Minibinder design against a PadR-like regulator from Acidilobus

The binder covered a mostly helical surface of the target, a PadR-like transcriptional regulator from Acidilobus, possibly represented here by a single domain. That surface mixes hydrophobic side chains with glycines, histidines and charged residues. All structures and binding effects described here came from calculation, not experiment.

Target sequence: MLDMKGGLLRGLATFMILAELAERPKCGYEIGKDISQKVGGKLPPGYVYVMLSMLEKKGLVESSPIGERKKEYRITEKGIDFLIEHEQHIDKVIALLREVEGVARSLRYSRLQKSGGLREGEPSQS

Starting binder, 71 residues: SEMEFKLWFIFGYLAGAAMEVKDEEKKRKILRLLKKLEDLMGNPEEFMKLAKRIYKEIYGEDASEEDLYPF

Modelled complex:
């Protein structure tokens, strides 16, 4: 376990949840569904609620009842300030990911050119 | 601050990892430790100590700084 198995997405969960609620108020199920759709995976059922509990404790979100044992969450002014304050840290993560994307594209391009050259002859080790 | 970003990143990472723990007794212990971690946001040194203990409870291995925060 020396690497981050899905750790980048887990590490950014706070910011993803706040961003979802900045769009509009949502219940925990909606938050989990909308994030899962964007990242192409399913979040564990309790994860969003653990994060929401912490966010509410720290005043970044607040909740109100919308039915029997259901809550609707909304971002607070403090939560908005938190997102704005950390925009530059998020930008650094984005810049790193774009660098990695560029390397991957370059490598794919190199392989396609070699494959095009190899299709007329015997496979090579290069 | 950059420190605040780091601590929230680590918290989200460990909370997500805790959700994958299959042993319910162990998971419950880890979730209790995460609750204590919430209160240490203002004390980065103690936060990191507890975060490393939580990592070890989850994975059985000592954490490096990069295991918790790769930036």

The binder's first helix ran across target residues 7–15, reaching H86 and H89 at one end and Y47 at the other. Its second helix met target M54, K57 and K58, and its C-terminal residue lay near target V93. Each round mutated the best binder so far, called the parent sequence, and was judged against it.

Round 1. F11L with F71L was predicted to improve binding. In the first helix, L11 kept target M54 but gave up M51. At the C-terminus, L71 held target L8 and V93 but lost L96. Binder E38 also traded its salt bridge to target K57 for packing against K57 and K58. Smaller side chains may have eased the fit, though the contacts showed no obvious source of gain. Both mutations were carried forward.

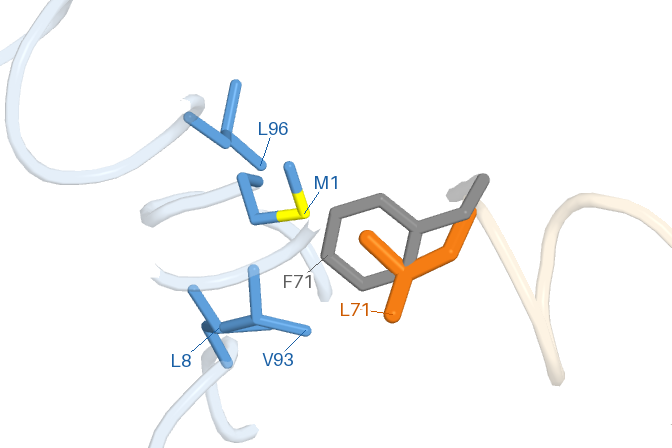
F71L beside target L8, V93 and L96, with the old side chain gray, the new one orange and target residues blue. Only one of the repeated predictions is pictured each time, with dashes for its possible hydrogen bonds; some don't hold up in repeat predictions, and the text doesn't count them.

Round 2. F5M and E38K together were expected to hurt greatly, and the variant could not be placed reliably on the target. In the parent sequence, F5 had nestled among target F15, H86, H89 and V93, while E38 lay against target K57 and K58. Losing the ring, or setting a lysine beside two others, could each have been responsible.

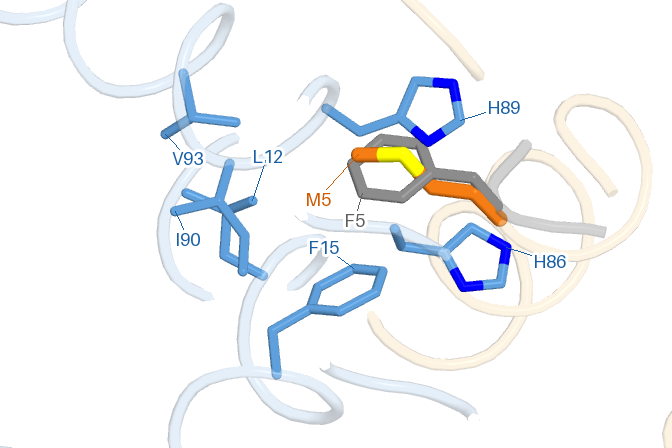
F5M with target F15, H86, H89 and V93.

Round 3. The variant carrying A17G and E38Q was inferior by the score. Binder position 17 only grazed target R10 either way. Q38 still lay against target M54, K57 and K58, but hydrogen-bonded to the M54 backbone instead of to K58. Removing a negative charge near the lysines may have been costly, and glycine may have loosened the first helix.

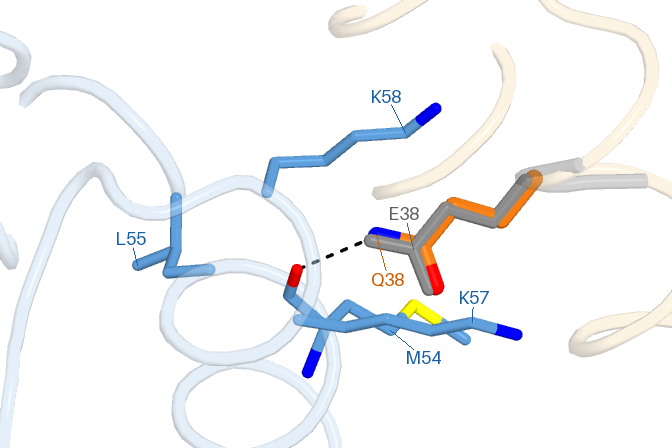
E38Q with target M54, L55, K57 and K58.

Round 4. Combining E2R and L34Y was predicted to impair binding severely. R2 rested on target H89 as the glutamate had, but brought a positive charge near target K92. In the second helix, Y34 pressed on target V50 and M54, where leucine had just brushed M54. The salt bridge from binder D39 to target K57 disappeared, so repulsion and a nudged helix were both possible causes.

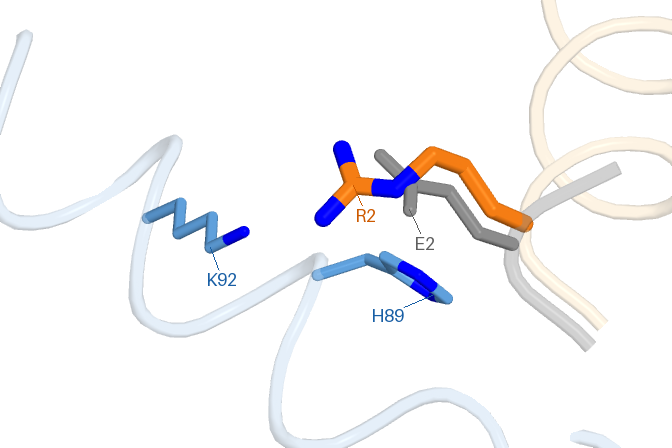
E2R with target H89 and K92.

Round 5. E4Q plus F5M was expected to hurt. Q4 removed a like-charge approach to target E85, but also lost the glutamate's packing on target F82 and H86 and its hydrogen bond to H86. M5 kept target F15, H86 and H89 without reaching V93. The milder loss than in round 2 suggested that F5M alone did not account for that result.

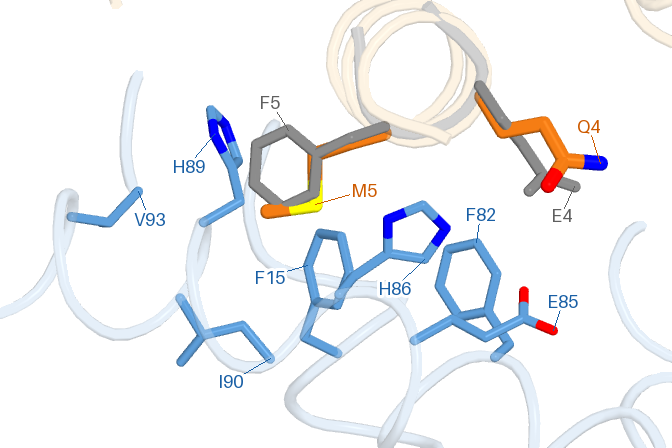
E4Q and F5M with target F15, F82, E85, H86 and H89.

Round 6. By the score, Y13K with E38A was inferior. K13 lay along target G7 and R10, placing a positive charge by the arginine, and the backbone hydrogen bond from Y13 to R10 was gone. A38 kept its backbone hydrogen bond to target K58 but no longer packed on M54, K57 or K58. Both mutations made the binder more positive beside basic residues, a plausible penalty.

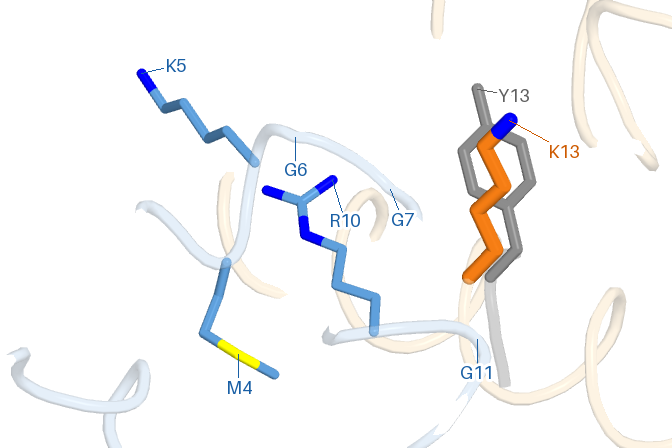
Y13K with target G7, R10 and G11.

Round 7. F5K and P70Q were predicted to impair binding drastically, leaving no dependable model of the complex. P70, in the binder's tail, had made no consistent target contact. Suspicion therefore fell mainly on K5, which put a charge where a phenyl ring had sat against target F15 and V93.

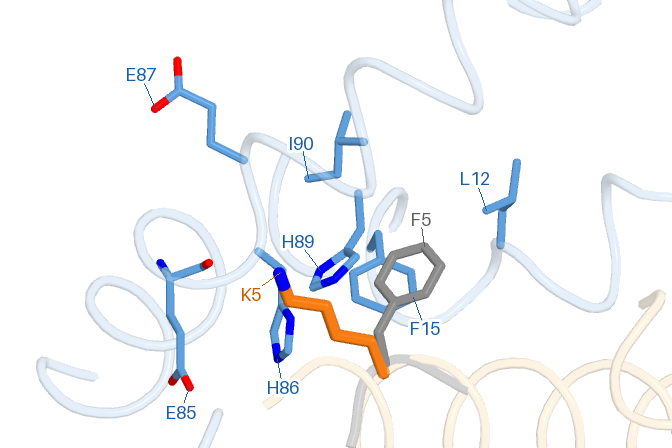
F5K, overlaid on the parent's pose, with target F15, H86, H89 and I90.

Round 8. Pairing F9W with E38Y gave a design that was inferior by the score. W9 covered the same target L8, G11 and L12 as phenylalanine. Y38 kept the contacts with target M54, K57 and K58, but lacked the negative charge. Binder W8 slipped off target L60 and binder L71 off target L8, perhaps because the added bulk shifted the fit.

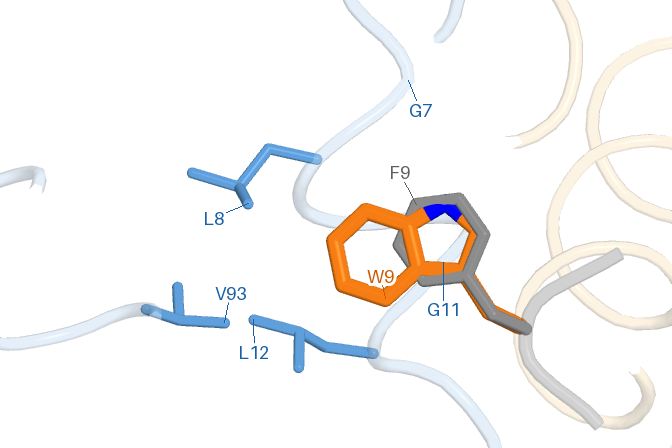
F9W with target L8, G11 and L12.

Round 9. A15V together with M19K was expected to hurt. A15 had touched target Y47, and valine extended this to V50, M51 and M54. K19 kept methionine's contacts with target G46 and Y47 and added P44. The extra contacts brought no predicted benefit, possibly because valine crowded the site and suits helices poorly, or because lysine put a charge on a nonpolar patch.

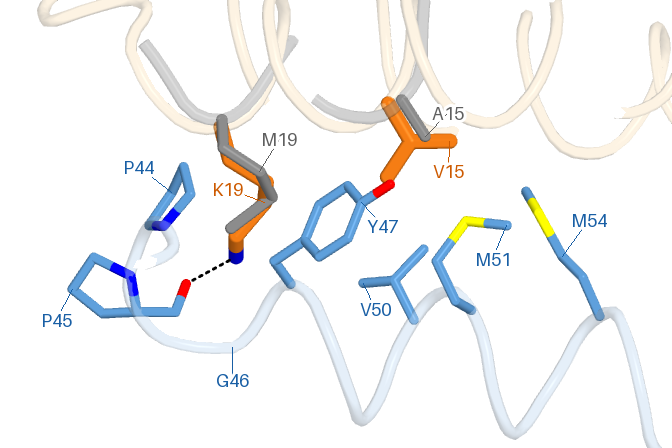
A15V and M19K with target P44, G46, Y47, V50 and M51.

Round 10. The E2L and F9L variant was far inferior by the score. L2 stayed on target H89 and added a backbone hydrogen bond to it. L9 kept target G11 and L12 but exchanged L8 for F15. A flat ring may cover the surface over that glycine better than leucine does, although the lost charge at binder position 2 could also have mattered.

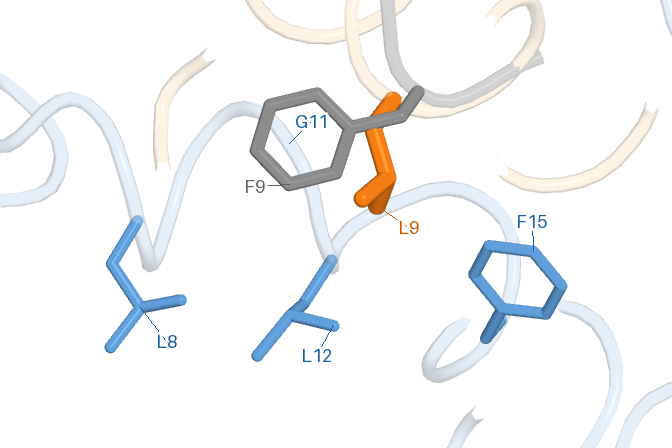
F9L with target L8, G11, L12 and F15.

Round 11. E20L with E66S was expected to hurt badly. E20, in the first helix, had been at the fringe of target R10, and leucine settled on target P44 instead. Binder loop position 66 had no lasting target contact in either form. The contacts did not explain so large a loss, though removing two negative charges may have contributed.

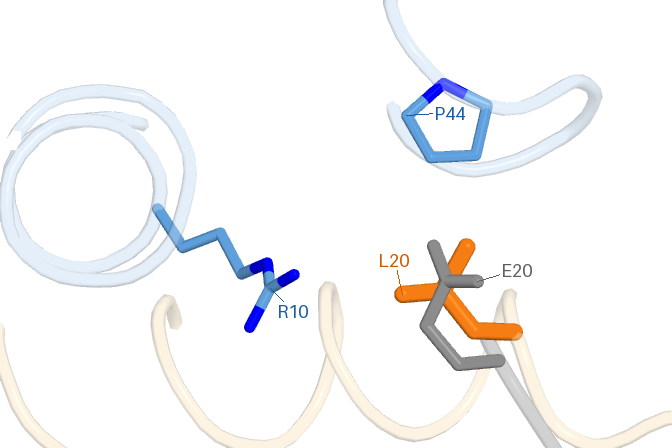
E20L with target R10 and P44.

Round 12. F9W, this time with Y13H, was predicted to improve binding. W9 again spanned target L8, G11 and L12. H13 stayed against target R10 without the earlier backbone hydrogen bond, and binder L71 lost target L8. The broader indole may have covered its patch better, but F9W had also been in the losing pair of round 8, so it could not be credited alone. Both mutations entered the parent sequence.

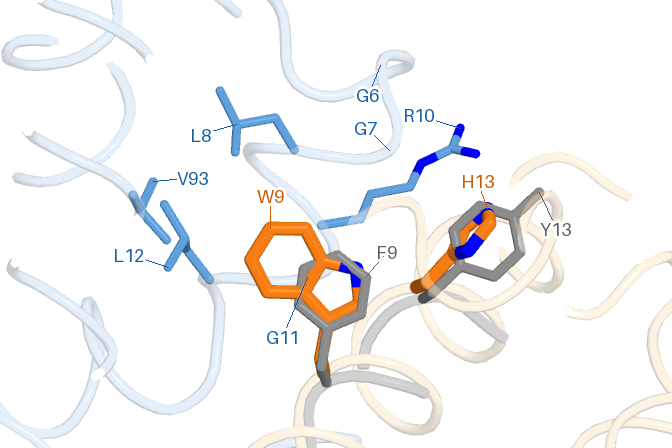
F9W and Y13H with target L8, R10, G11 and L12.

Round 13. A15E and E20I were predicted to impair binding sharply, and no trustworthy bound arrangement emerged. A15 had sat against target Y47, near V50, M51 and M54, so a carboxylate there probably faced unfavorable burial. E20 had only skirted target R10 and P44, but round 11 left its replacement suspect too.

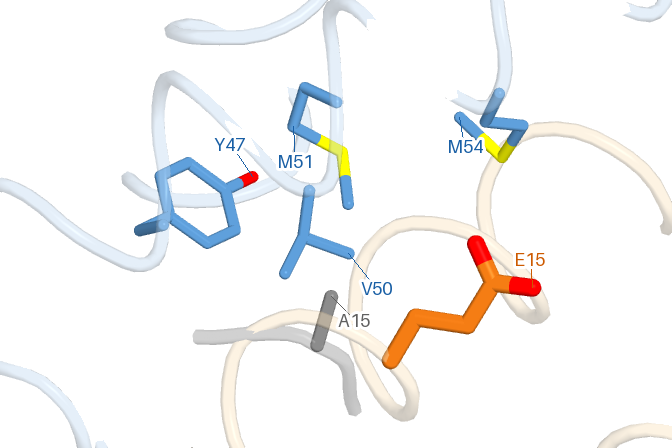
A15E with target Y47, V50, M51 and M54.

Round 14. With S1D and F5R, the design was much inferior by the score. D1 lost serine's backbone hydrogen bond to target E85 and brought another acid near it. R5 lay against target F15, H86 and H89 and hydrogen-bonded to H86, while binder E4 lost its own bond to that histidine. The new bond probably could not repay placing a charge in a partly hydrophobic site.

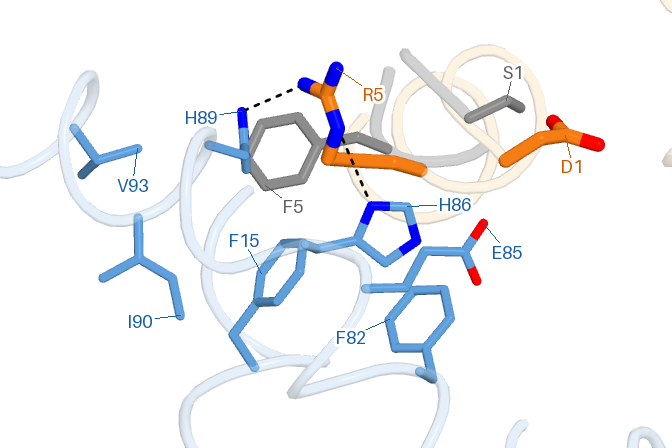
S1D and F5R with target F15, E85, H86 and H89.

Round 15. A15S plus A17Y was expected to hurt. S15 made only glancing contact with target Y47, on which alanine had packed. Y17 reached the backbone of target G6 with a hydrogen bond, and new links joined binder E20 to target R10 and binder Y55 to target K5. These polar gains at the edge may have been outweighed by a hydroxyl in nonpolar surroundings.

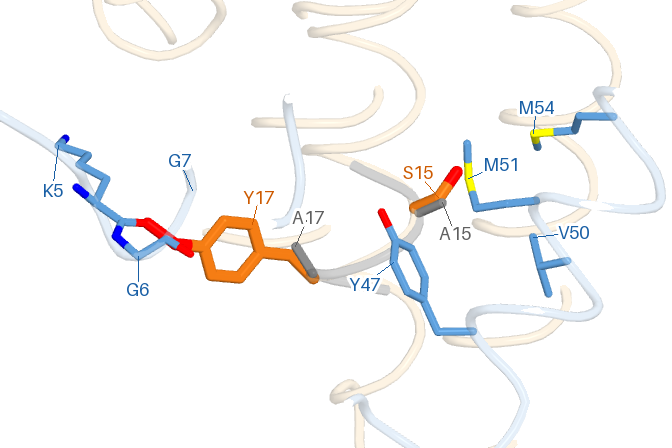
A15S and A17Y with target G6, Y47, V50 and M51.

Round 16. F5W with L31F was predicted to impair binding. W5 added target I90 to the F15, H86 and H89 contacts, but binder E4 lost its hydrogen bond to H86. In the second helix, F31 touched target V50 just as leucine had. The larger rings may have disturbed the fit while covering little new surface.

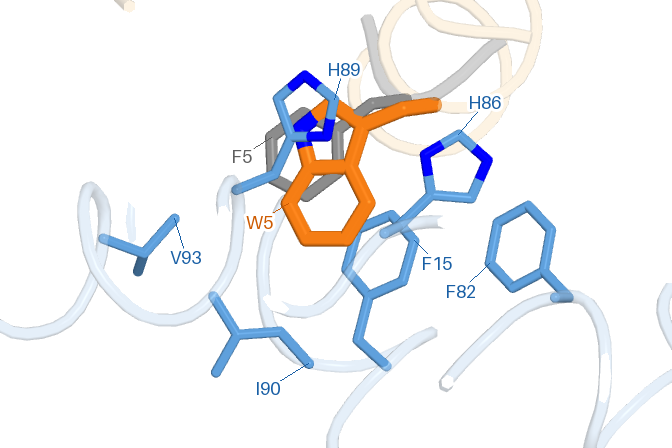
F5W with target F15, H86, H89 and I90.

Round 17. W8F and L11F produced a design that was superior by the score. F8 kept target T14, M54, K58, L60 and F82, giving up L55. F11, the starting residue restored, regained target M51 alongside M54. Binder M41 returned to target M54, while binder E38 packed less on the target lysines. A smaller ring at position 8 may have made room for the one at 11, and both mutations were kept.

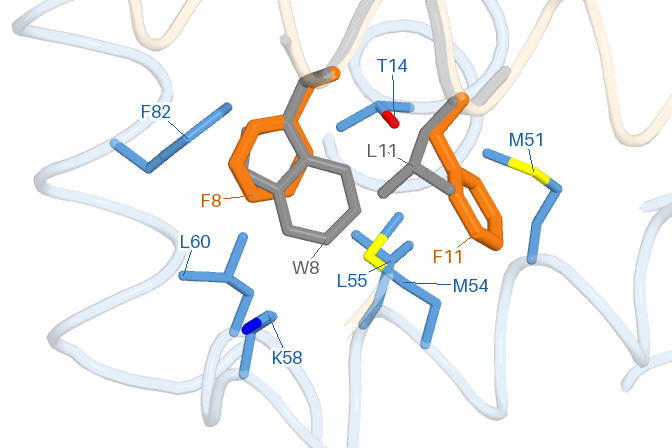
W8F and L11F with target T14, M51, M54, K58, L60 and F82.

Round 18. F11N with H13F was expected to hurt heavily. N11 scarcely reached target M51 and M54, and binder M41 also came off M54. F13 lay on target G7 and R10, where histidine had only brushed R10 and G11. Since both leucine and phenylalanine had served at position 11, a short polar group facing two methionines was the likelier problem.

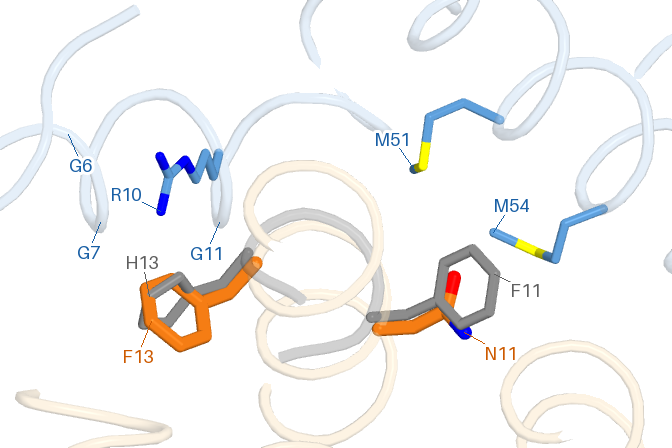
F11N and H13F with target G7, R10, M51 and M54.

Round 19. W9F and G12S left predicted binding essentially unchanged. F9 covered target L8, G11 and L12, as tryptophan had. S12 kept glycine's backbone hydrogen bond to target Y47, hydrogen-bonded to the target R10 and G11 backbone, and touched M51. Binder L71 regained target L8, while binder F8 lost target T14. The mutations were either both near neutral or offset each other, and the parent sequence stood.

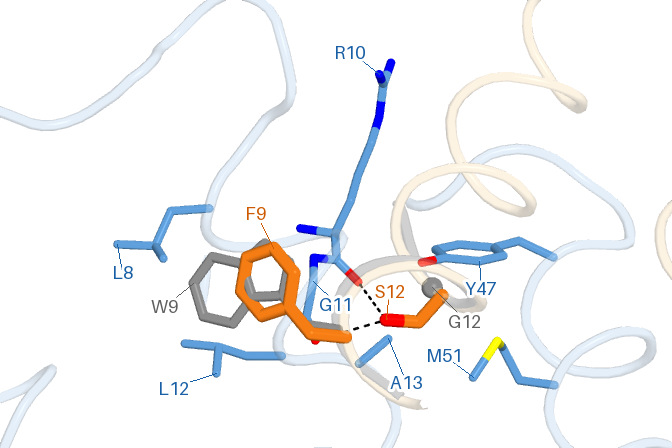
W9F and G12S with target L8, R10, G11, L12, Y47 and M51.

The best design came from round 17. It differed from the start by W8F, F9W, Y13H and F71L, was far superior by the score, and had a confidently modelled interface.

Final binder: SEMEFKLFWIFGHLAGAAMEVKDEEKKRKILRLLKKLEDLMGNPEEFMKLAKRIYKEIYGEDASEEDLYPL

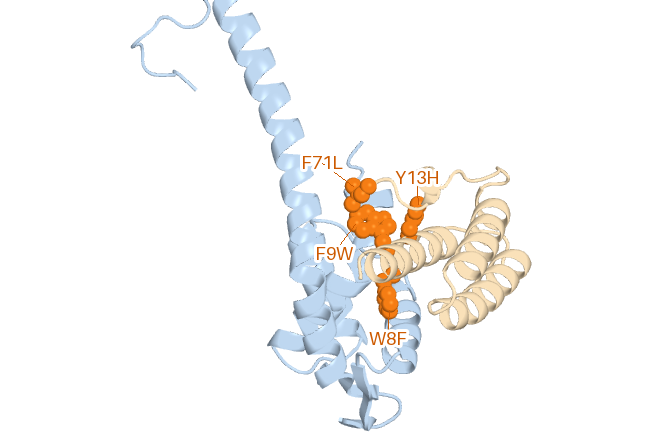
The final complex, with the target pale blue, the binder pale orange and side chains that differ from the start as orange spheres.

Because mutations always came in pairs, single-position preferences remain inferences. The predictions favored a hydrophobic, largely aromatic face on the binder's first helix. That meant phenylalanine at 5 against target F15, H86 and H89, and tryptophan or phenylalanine at 9 over target L8, G11 and L12. Phenylalanines at 8 and 11 did well together around target M54, though tryptophan and leucine also served there. Beside target Y47, the favored binder residues were small: glycine or possibly serine at 12, and alanine at 15.

At the edges, the predictions favored keeping binder E4 by target H86, and binder E38 and D39 by target K57 and K58. Every variant that replaced binder E2, E20 or E38 was inferior by the score. Histidine at 13 and leucine at 71 accompanied gains without being tested alone. The changes to avoid, on these predictions, were charged or polar groups at binder positions 5, 11 and 15, positive charges near target R10, K57, K58 or K92, and bulk added merely to make more contacts.